# Designing a nanobody against a phage tail assembly protein

The target is a phage tail assembly protein from Aquibium sp. ELW1220, possibly a single domain of it: MARTVTINLREPIEHDGMVIAEVTVRSPKVRDLRAIDVEAGKDATEFDKGIVMASLLTGIPVEAVEEMGASDFAAVSEAVAGFMQAGAAPSSGAA

The starting nanobody, numbered sequentially like the target, is: QVQLVESGGGLVQAGGSLRLSCAASGRTSSIYAMGWFRQAQGKEREFVATIIWDIDVTYYTNSVKGRFTISRDDATNTVYLQMNSLKPEDTAIYYCAAQSYDNIPLRGLFTNKSYWGQGTQVTVSS

Computed backbone of the complex, before any changes:
Amino acid sequence: MARTVTINLREPIEHDGMVIAEVTVRSPKVRDLRAIDVEAGKDATEFDKGIVMASLLTGIPVEAVEEMGASDFAAVSEAVAGFMQAGAAPSSGAA
Amino acid sequence: QVQLVESGGGLVQAGGSLRLSCAASGRTSSIYAMGWFRQAQGKEREFVATIIWDIDVTYYTNSVKGRFTISRDDATNTVYLQMNSLKPEDTAIYYCAAQSYDNIPLRGLFTNKSYWGQGTQVTVSS
């Protein structure tokens, strides 16, 4: 079972009739990382890639991610960063 | 490489219930979301419900929330739509869809590049 983090949105969103009040972010696989480079395109900024990543790992459309409040998107991005840090790898916790 | 077979449609009186099934076969390990759409005659296909496969997160369109429930059975790679308190406006062809890593979405949850079933008719009489 994949690791996940559930984030309650401070600002629920509505997209195509769906009301989304929480999102669940799964741990990315290598195929997700490769797919983001392909799907975002050669001109994509790191921010654009972050939006695509959030969409892929939460299962909601890019358009719904774009409707998120900035602080909610930051929480999703931090969860993704946490998974990318590979919790088993020693980080400079004091750093 | 994914085949979807829908079943469970039919004629039902208003207030009644139906359960739709969608069985996935083929390369199912690449599926990460499945959902239901519907198309009433003369209308565009509209979203009904989706389930995110790996994490069991579900979303619904407002008009069915509280009446319809999407669920899955991992052992059989089957997704269900339990439809309760049916209304005549629920009359439509219901389509199952699956999204796989083969065609990752940039826009919309399910696209013309997704896998789609043949559709099953649901008719709700008053």

All structures and binding effects here are computed, not measured, and may be mistaken.

## CDR2 and CDR3 at the target's charged side chains

What happens if the binder has phenylalanine in place of Tyr101 and glutamine in place of Asn103? Predicted affinity is lower, so the starting design stays. In CDR3, Tyr101 hydrogen-bonds to target Arg26 and rests against Arg31, while Asn103 has no lasting contact. Phenylalanine lacks the hydroxyl for that bond, but the variant cannot be placed reliably, leaving the cause open.

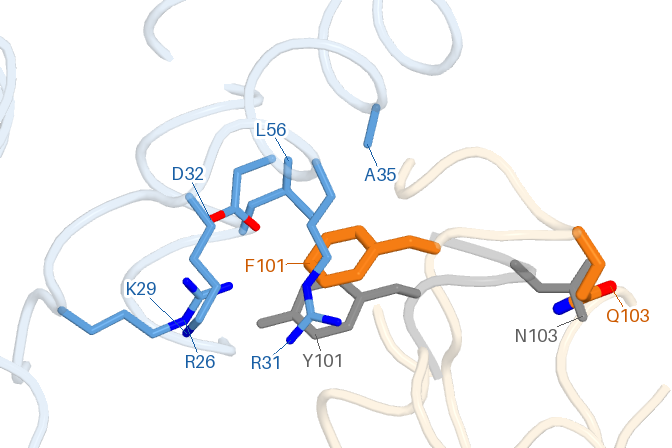
Phenylalanine at 101 and glutamine at 103 near target Arg26 and Arg31, with old side chains gray, new ones orange and target residues blue. Here and below, any dashes link polar atoms that lie close in one sampled model; the text follows the consensus of the predictions, so the two can differ.

How about glutamine in place of Tyr59, with aspartate in place of Arg107? Computed binding goes down sharply, and both are dropped. Tyr59, in CDR2, covers the target's hydrophobic Met18, Ile20 and Ile60, and Arg107, in CDR3, forms salt bridges with target Glu63 and Glu66. No dependable structure emerges, but losing a ring over greasy residues and putting an acid beside acids could both hurt.

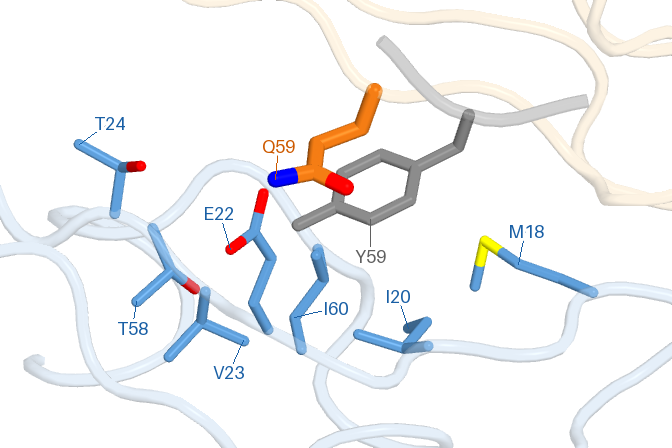
Glutamine at 59 near target Met18, Ile20 and Ile60.

Does glycine in place of Leu109 matter, alongside asparagine in place of Ser114? Predicted affinity hardly moves, and neither is kept. Leucine's packing on target Pro61 gives way to a backbone hydrogen bond with Glu63, while binder Arg107 loses Glu63 and binder Tyr32 gains target Leu56. These changes may cancel. Position 114 stays off the interface.

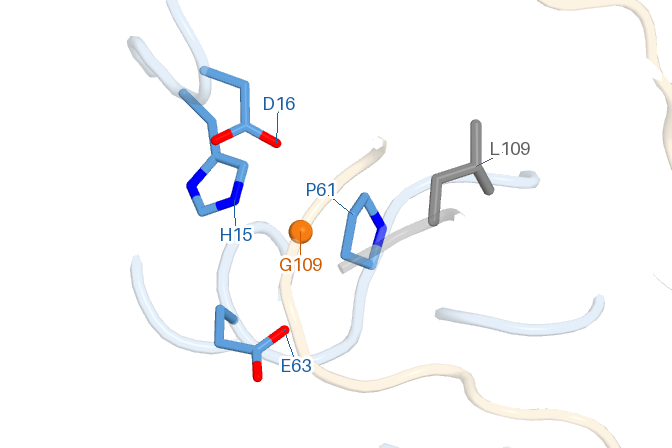
Glycine at 109 near target Pro61 and Glu63, with the old binder laid onto the new pose.

What of lysine in place of Val57 and glutamine in place of Pro105? The predicted effect is strongly positive, making this the best design so far. Valine lies against Thr24 on a target strand, whereas the longer, positive lysine forms a salt bridge with Glu22. That pairing is a plausible contributor. Position 105 has no stable contact either way, but removing proline could reshape CDR3, so the credit cannot be divided.

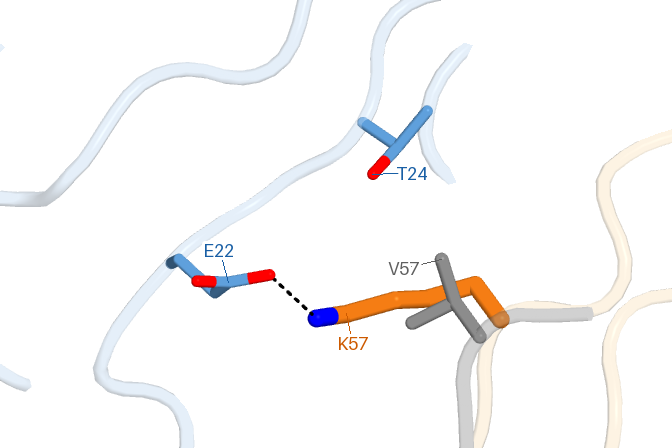
Lysine at 57 beside target Glu22 and Thr24.

Suppose we put glutamine in place of Tyr59 again, now with lysine in place of Arg107? Predicted affinity is much lower, and neither is kept. Lysine preserves the charge facing target Glu66, yet the binder finds no convincing placement. Losing tyrosine's cover of target Met18, Ile20 and Ile60 is a suspect common to both Gln59 variants, though arginine's broad, flat tip may also matter.

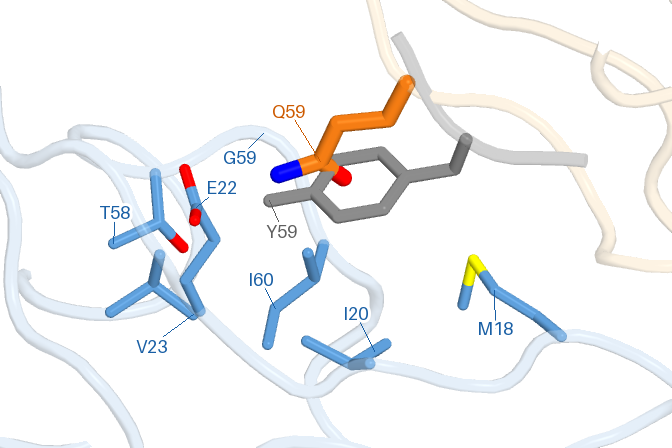
Glutamine at 59 near target Met18, Ile20 and Ile60.

## Around the target's helices

What follows from asparagine in place of Ser30, with phenylalanine in place of Tyr101? Computed binding is about level, so the design stays as it is. Asn30, in CDR1, only grazes target Arg31. Phenylalanine gives up hydrogen bonds to target Arg26 and Asp32 but still lies against Arg31, suggesting that the ring matters more than its hydroxyl.

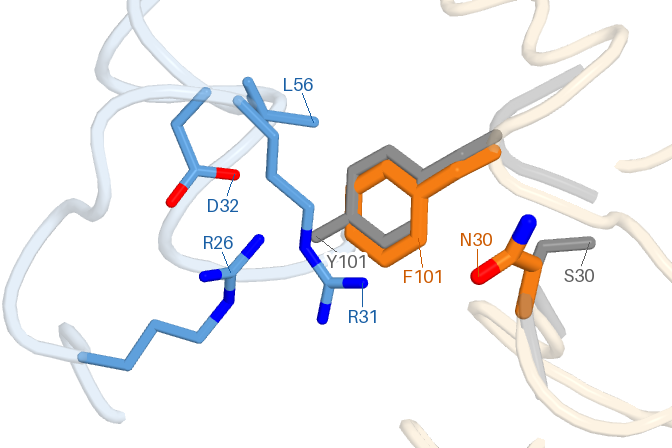
Phenylalanine at 101 and asparagine at 30 near target Arg26, Arg31 and Asp32.

And glutamine in place of Asp54, together with leucine in place of Arg107? This pair is computed to be very unfavorable and is discarded. Asp54, in CDR2, lightly contacts target Arg26 and Arg31, while Arg107 lies along target Val62 and Glu63 and pairs with Glu66. Each substitution removes a charge complementary to its surroundings, a likely cost, though the variant yields no trustworthy structure.

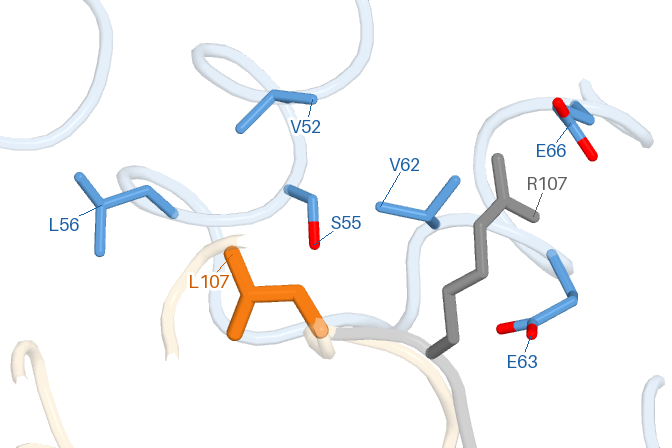
Leucine at 107 near target Val62, Glu63 and Glu66.

Where does aspartate in place of Tyr32 lead, with histidine in place of Tyr101? Predicted affinity is essentially unchanged, and neither is adopted. Binder Tyr32 packs against target Leu56 and hydrogen-bonds to the backbone there and at Ser55; aspartate merely brushes Arg31. Histidine keeps a ring on Arg31 without tyrosine's hydrogen bonds. New contacts, including a salt bridge from binder Asp54 to target Lys29, may compensate.

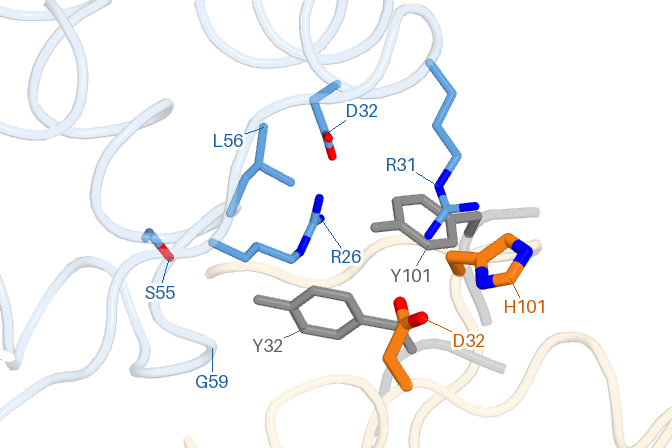
Histidine at 101 and aspartate at 32 near target Arg31, Ser55 and Leu56.

What does CDR3 do with valine in place of both Ile104 and Leu106? The predicted effect is neutral, so neither stays. Val104 settles against target Ala35 and Glu39, where isoleucine has only glancing contacts. Val106 trades target Leu56 for Val52 and Val62, keeping its backbone hydrogen bond to Val62. This helical surface seems to accept hydrophobic side chains of somewhat different sizes.

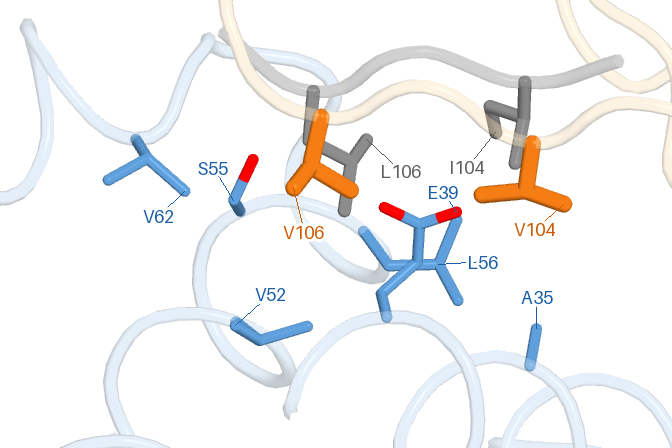
Valines at 104 and 106 near target Ala35, Glu39, Val52 and Val62.

What if phenylalanine in place of Tyr101 comes with methionine in place of Lys113? Computed binding goes up, and this becomes the best design so far. The ring stays on target Arg31 but loses its bonds to Arg26 and Asp32. Binder Asp54 now forms a salt bridge with Arg26, and binder Tyr59 shifts from target Met18 and Ile20 toward Gly59. Position 113 has no persistent contact, yet phenylalanine brings no gain in its other pairings, so methionine may help indirectly.

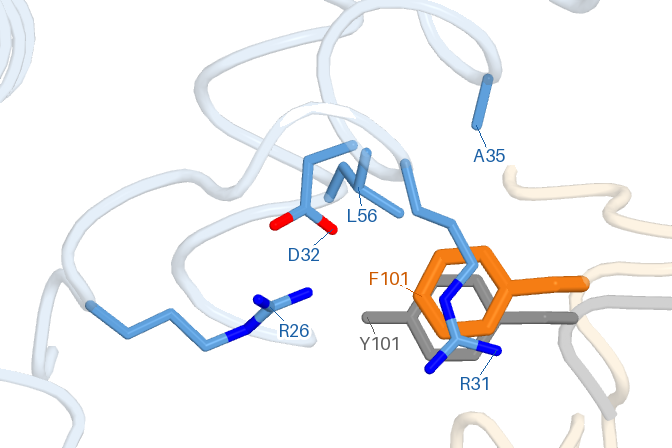
Phenylalanine at 101 near target Arg26, Arg31 and Asp32.

## The target's strands and neighboring loops

What comes of restoring valine in place of Lys57, with glycine in place of Leu109? The predicted effect is negative, and both are set aside. Lysine and valine alike rest on target Thr24 here, while glycine again exchanges Pro61 packing for a backbone bond to target Glu63. Since glycine is tolerated in its earlier pairing, losing the positive charge near target Glu22 may be the cost, although this parent design shows no salt bridge there.

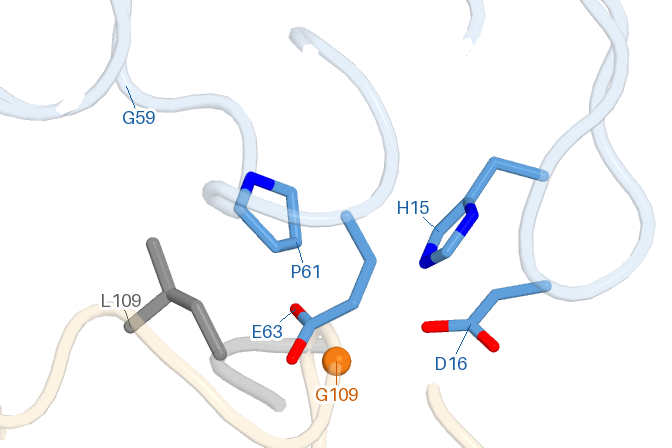
Glycine at 109 near target Pro61 and Glu63.

Now consider serine in place of Ile104 and tyrosine in place of Gln105: what changes? Predicted affinity falls steeply, so neither is retained. Ile104 packs against target Leu56, and Gln105 just reaches Glu39. Small, polar serine may forfeit hydrophobic contact, or tyrosine may crowd the helix; with the binder's placement uncertain, we cannot tell.

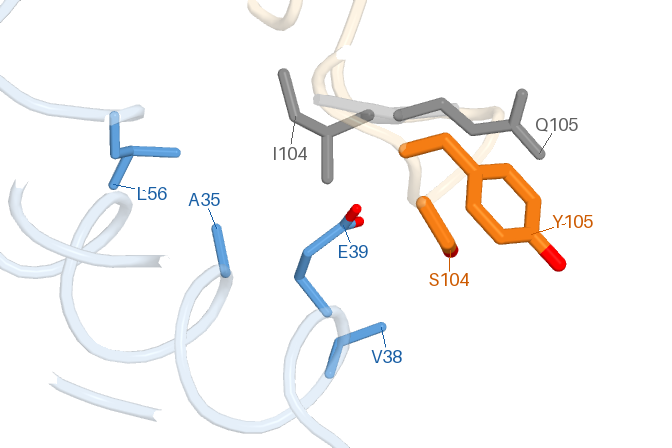
Tyrosine at 105 and serine at 104 near target Glu39 and Leu56.

How does asparagine in place of Lys57 fare, with threonine in place of Gly108? Computed binding goes down, and the design is left unchanged. Asparagine hydrogen-bonds to the target backbone at Thr24 and Thr58 but carries no charge. Threonine loses glycine's backbone bond to target Glu63, perhaps because a branched side chain distorts the loop. New hydrogen bonds alone do not assure a predicted gain.

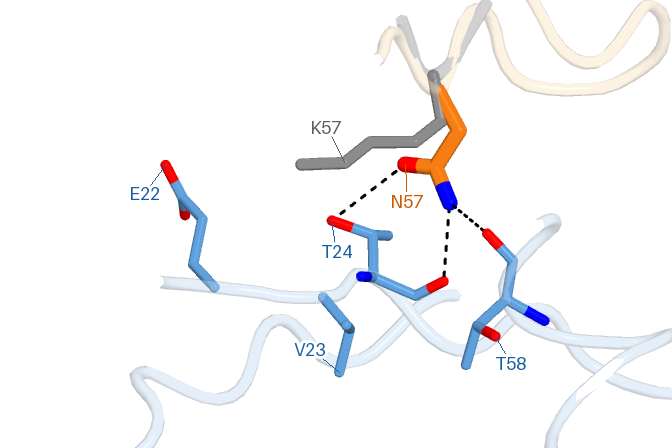
Asparagine at 57 near target Glu22, Thr24 and Thr58.

What would you expect from threonine in place of Ser30 and valine in place of Ile55? Predicted affinity is far lower, and both are rejected. Position 30 loses a faint contact with target Arg31, while valine in CDR2 meets the same target Thr4, Thr24 and Arg26 as isoleucine. The contacts do not explain so large a drop.

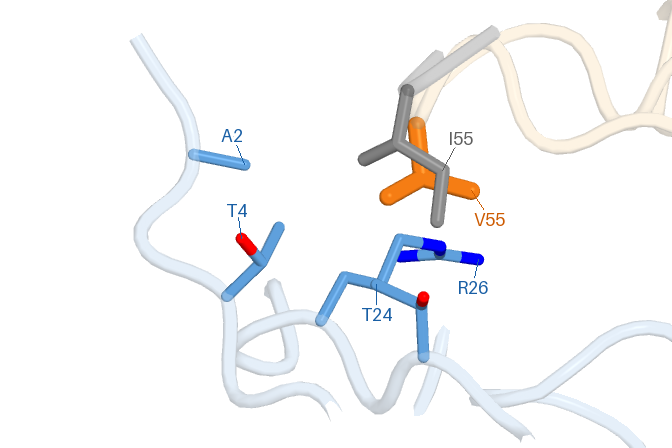
Valine at 55 against target Thr4, Thr24 and Arg26.

And from glutamine in place of Ser30, with glutamate in place of Gln99? The pair is computed to be favorable and joins the best design so far. Gln30 skims target Arg31 as serine does, and position 99, in CDR3, has no lasting contact before or after. The contacts offer no explanation; an effect on loop shape or overall charge is possible.

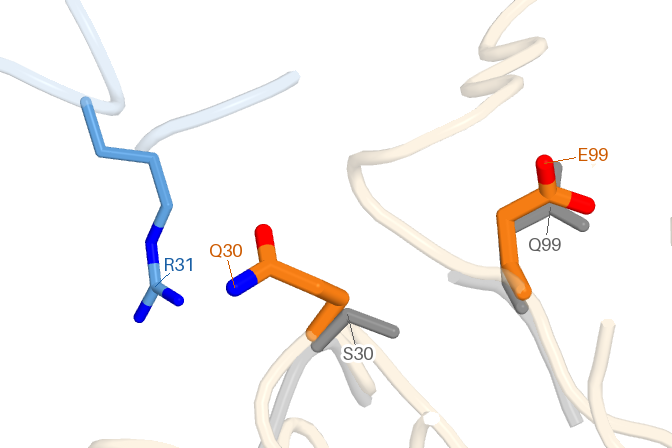
Glutamine at 30 and glutamate at 99, with target Arg31.

What does tyrosine in place of Ile55 do, alongside glutamate in place of Asp56? Predicted affinity is higher, and both are carried forward. Tyrosine keeps the packing on target Thr4, Thr24 and Arg26 and adds hydrogen bonds to the target backbone at Thr24, Leu57 and Thr58. Position 56 stays clear of the target. A broad ring with a polar tip is thus the likelier contributor, though it is not tested alone.

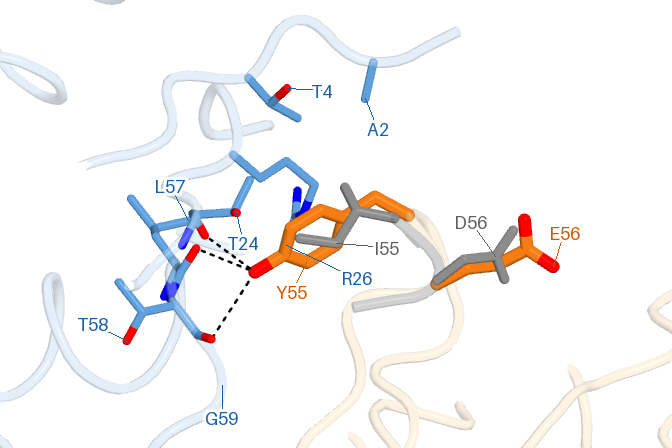
Tyrosine at 55 and glutamate at 56 near target Thr4, Thr24, Arg26, Leu57 and Thr58.

What about leucine in place of Ile104 and tryptophan in place of Phe110? Computed binding stays much the same, so neither is taken up. Leucine repeats isoleucine's light contacts. Tryptophan covers target Met18, Ile60 and Pro61, as phenylalanine does, and extends to His15 and Ile20. However, binder Thr61 and Asn62 lose hydrogen bonds to target Gly17, possibly offsetting the wider coverage.

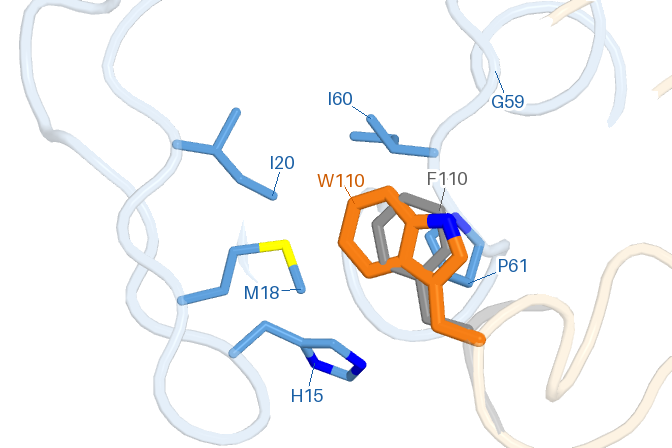
Tryptophan at 110 near target His15, Met18, Ile20, Ile60 and Pro61.

What is the effect of lysine in place of Asp54, with phenylalanine in place of Leu109? It is predicted to be strongly negative, and neither is kept. Asp54 forms a salt bridge with target Arg26, so lysine would bring like charges together. Phenylalanine might also be too bulky where leucine meets target Pro61. Without a reliable structure, both remain inferences.

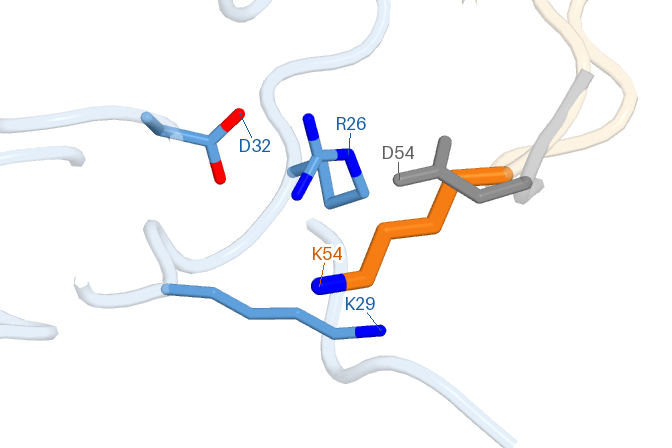
Lysine at 54 near target Arg26, Lys29 and Asp32, with the variant laid onto the earlier design's pose.

## The whole interface

The best design overall carries Gln30, Tyr55, Glu56, Lys57, Glu99, Phe101, Gln105 and Met113. Its interface is modelled with confidence, and its predicted affinity is much higher than at the start.

Its sequence is: QVQLVESGGGLVQAGGSLRLSCAASGRTSQIYAMGWFRQAQGKEREFVATIIWDYEKTYYTNSVKGRFTISRDDATNTVYLQMNSLKPEDTAIYYCAAESFDNIQLRGLFTNMSYWGQGTQVTVSS

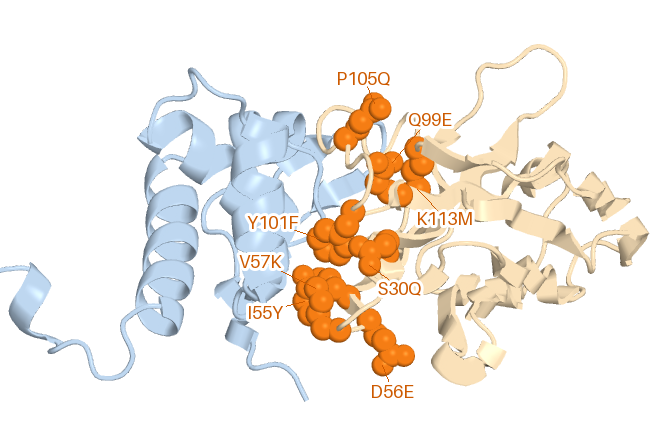
The final complex, with the target pale blue, the binder pale orange and side chains that differ from the start as orange spheres.

What, then, does this target want? The predictions favor matched charges: binder Asp54 at target Arg26, binder Lys57 at target Glu22, and binder Arg107 at target Glu66. They also favor aromatic cover, with binder Tyr55 across target Thr4, Thr24 and Arg26, binder Tyr59 by target Ile60, and binder Phe110 on target Met18, Ile60 and Pro61. A ring at 101 suits target Arg31 and seems to need no hydroxyl.

In CDR3, the predictions favor modest hydrophobic side chains at 104 and 106, and glycine at 108 for its backbone bond to target Glu63. They argue against removing or reversing the matched charges, shrinking position 55, or putting glutamine at 59 or serine at 104. Because every variant pairs two substitutions, each preference remains an inference.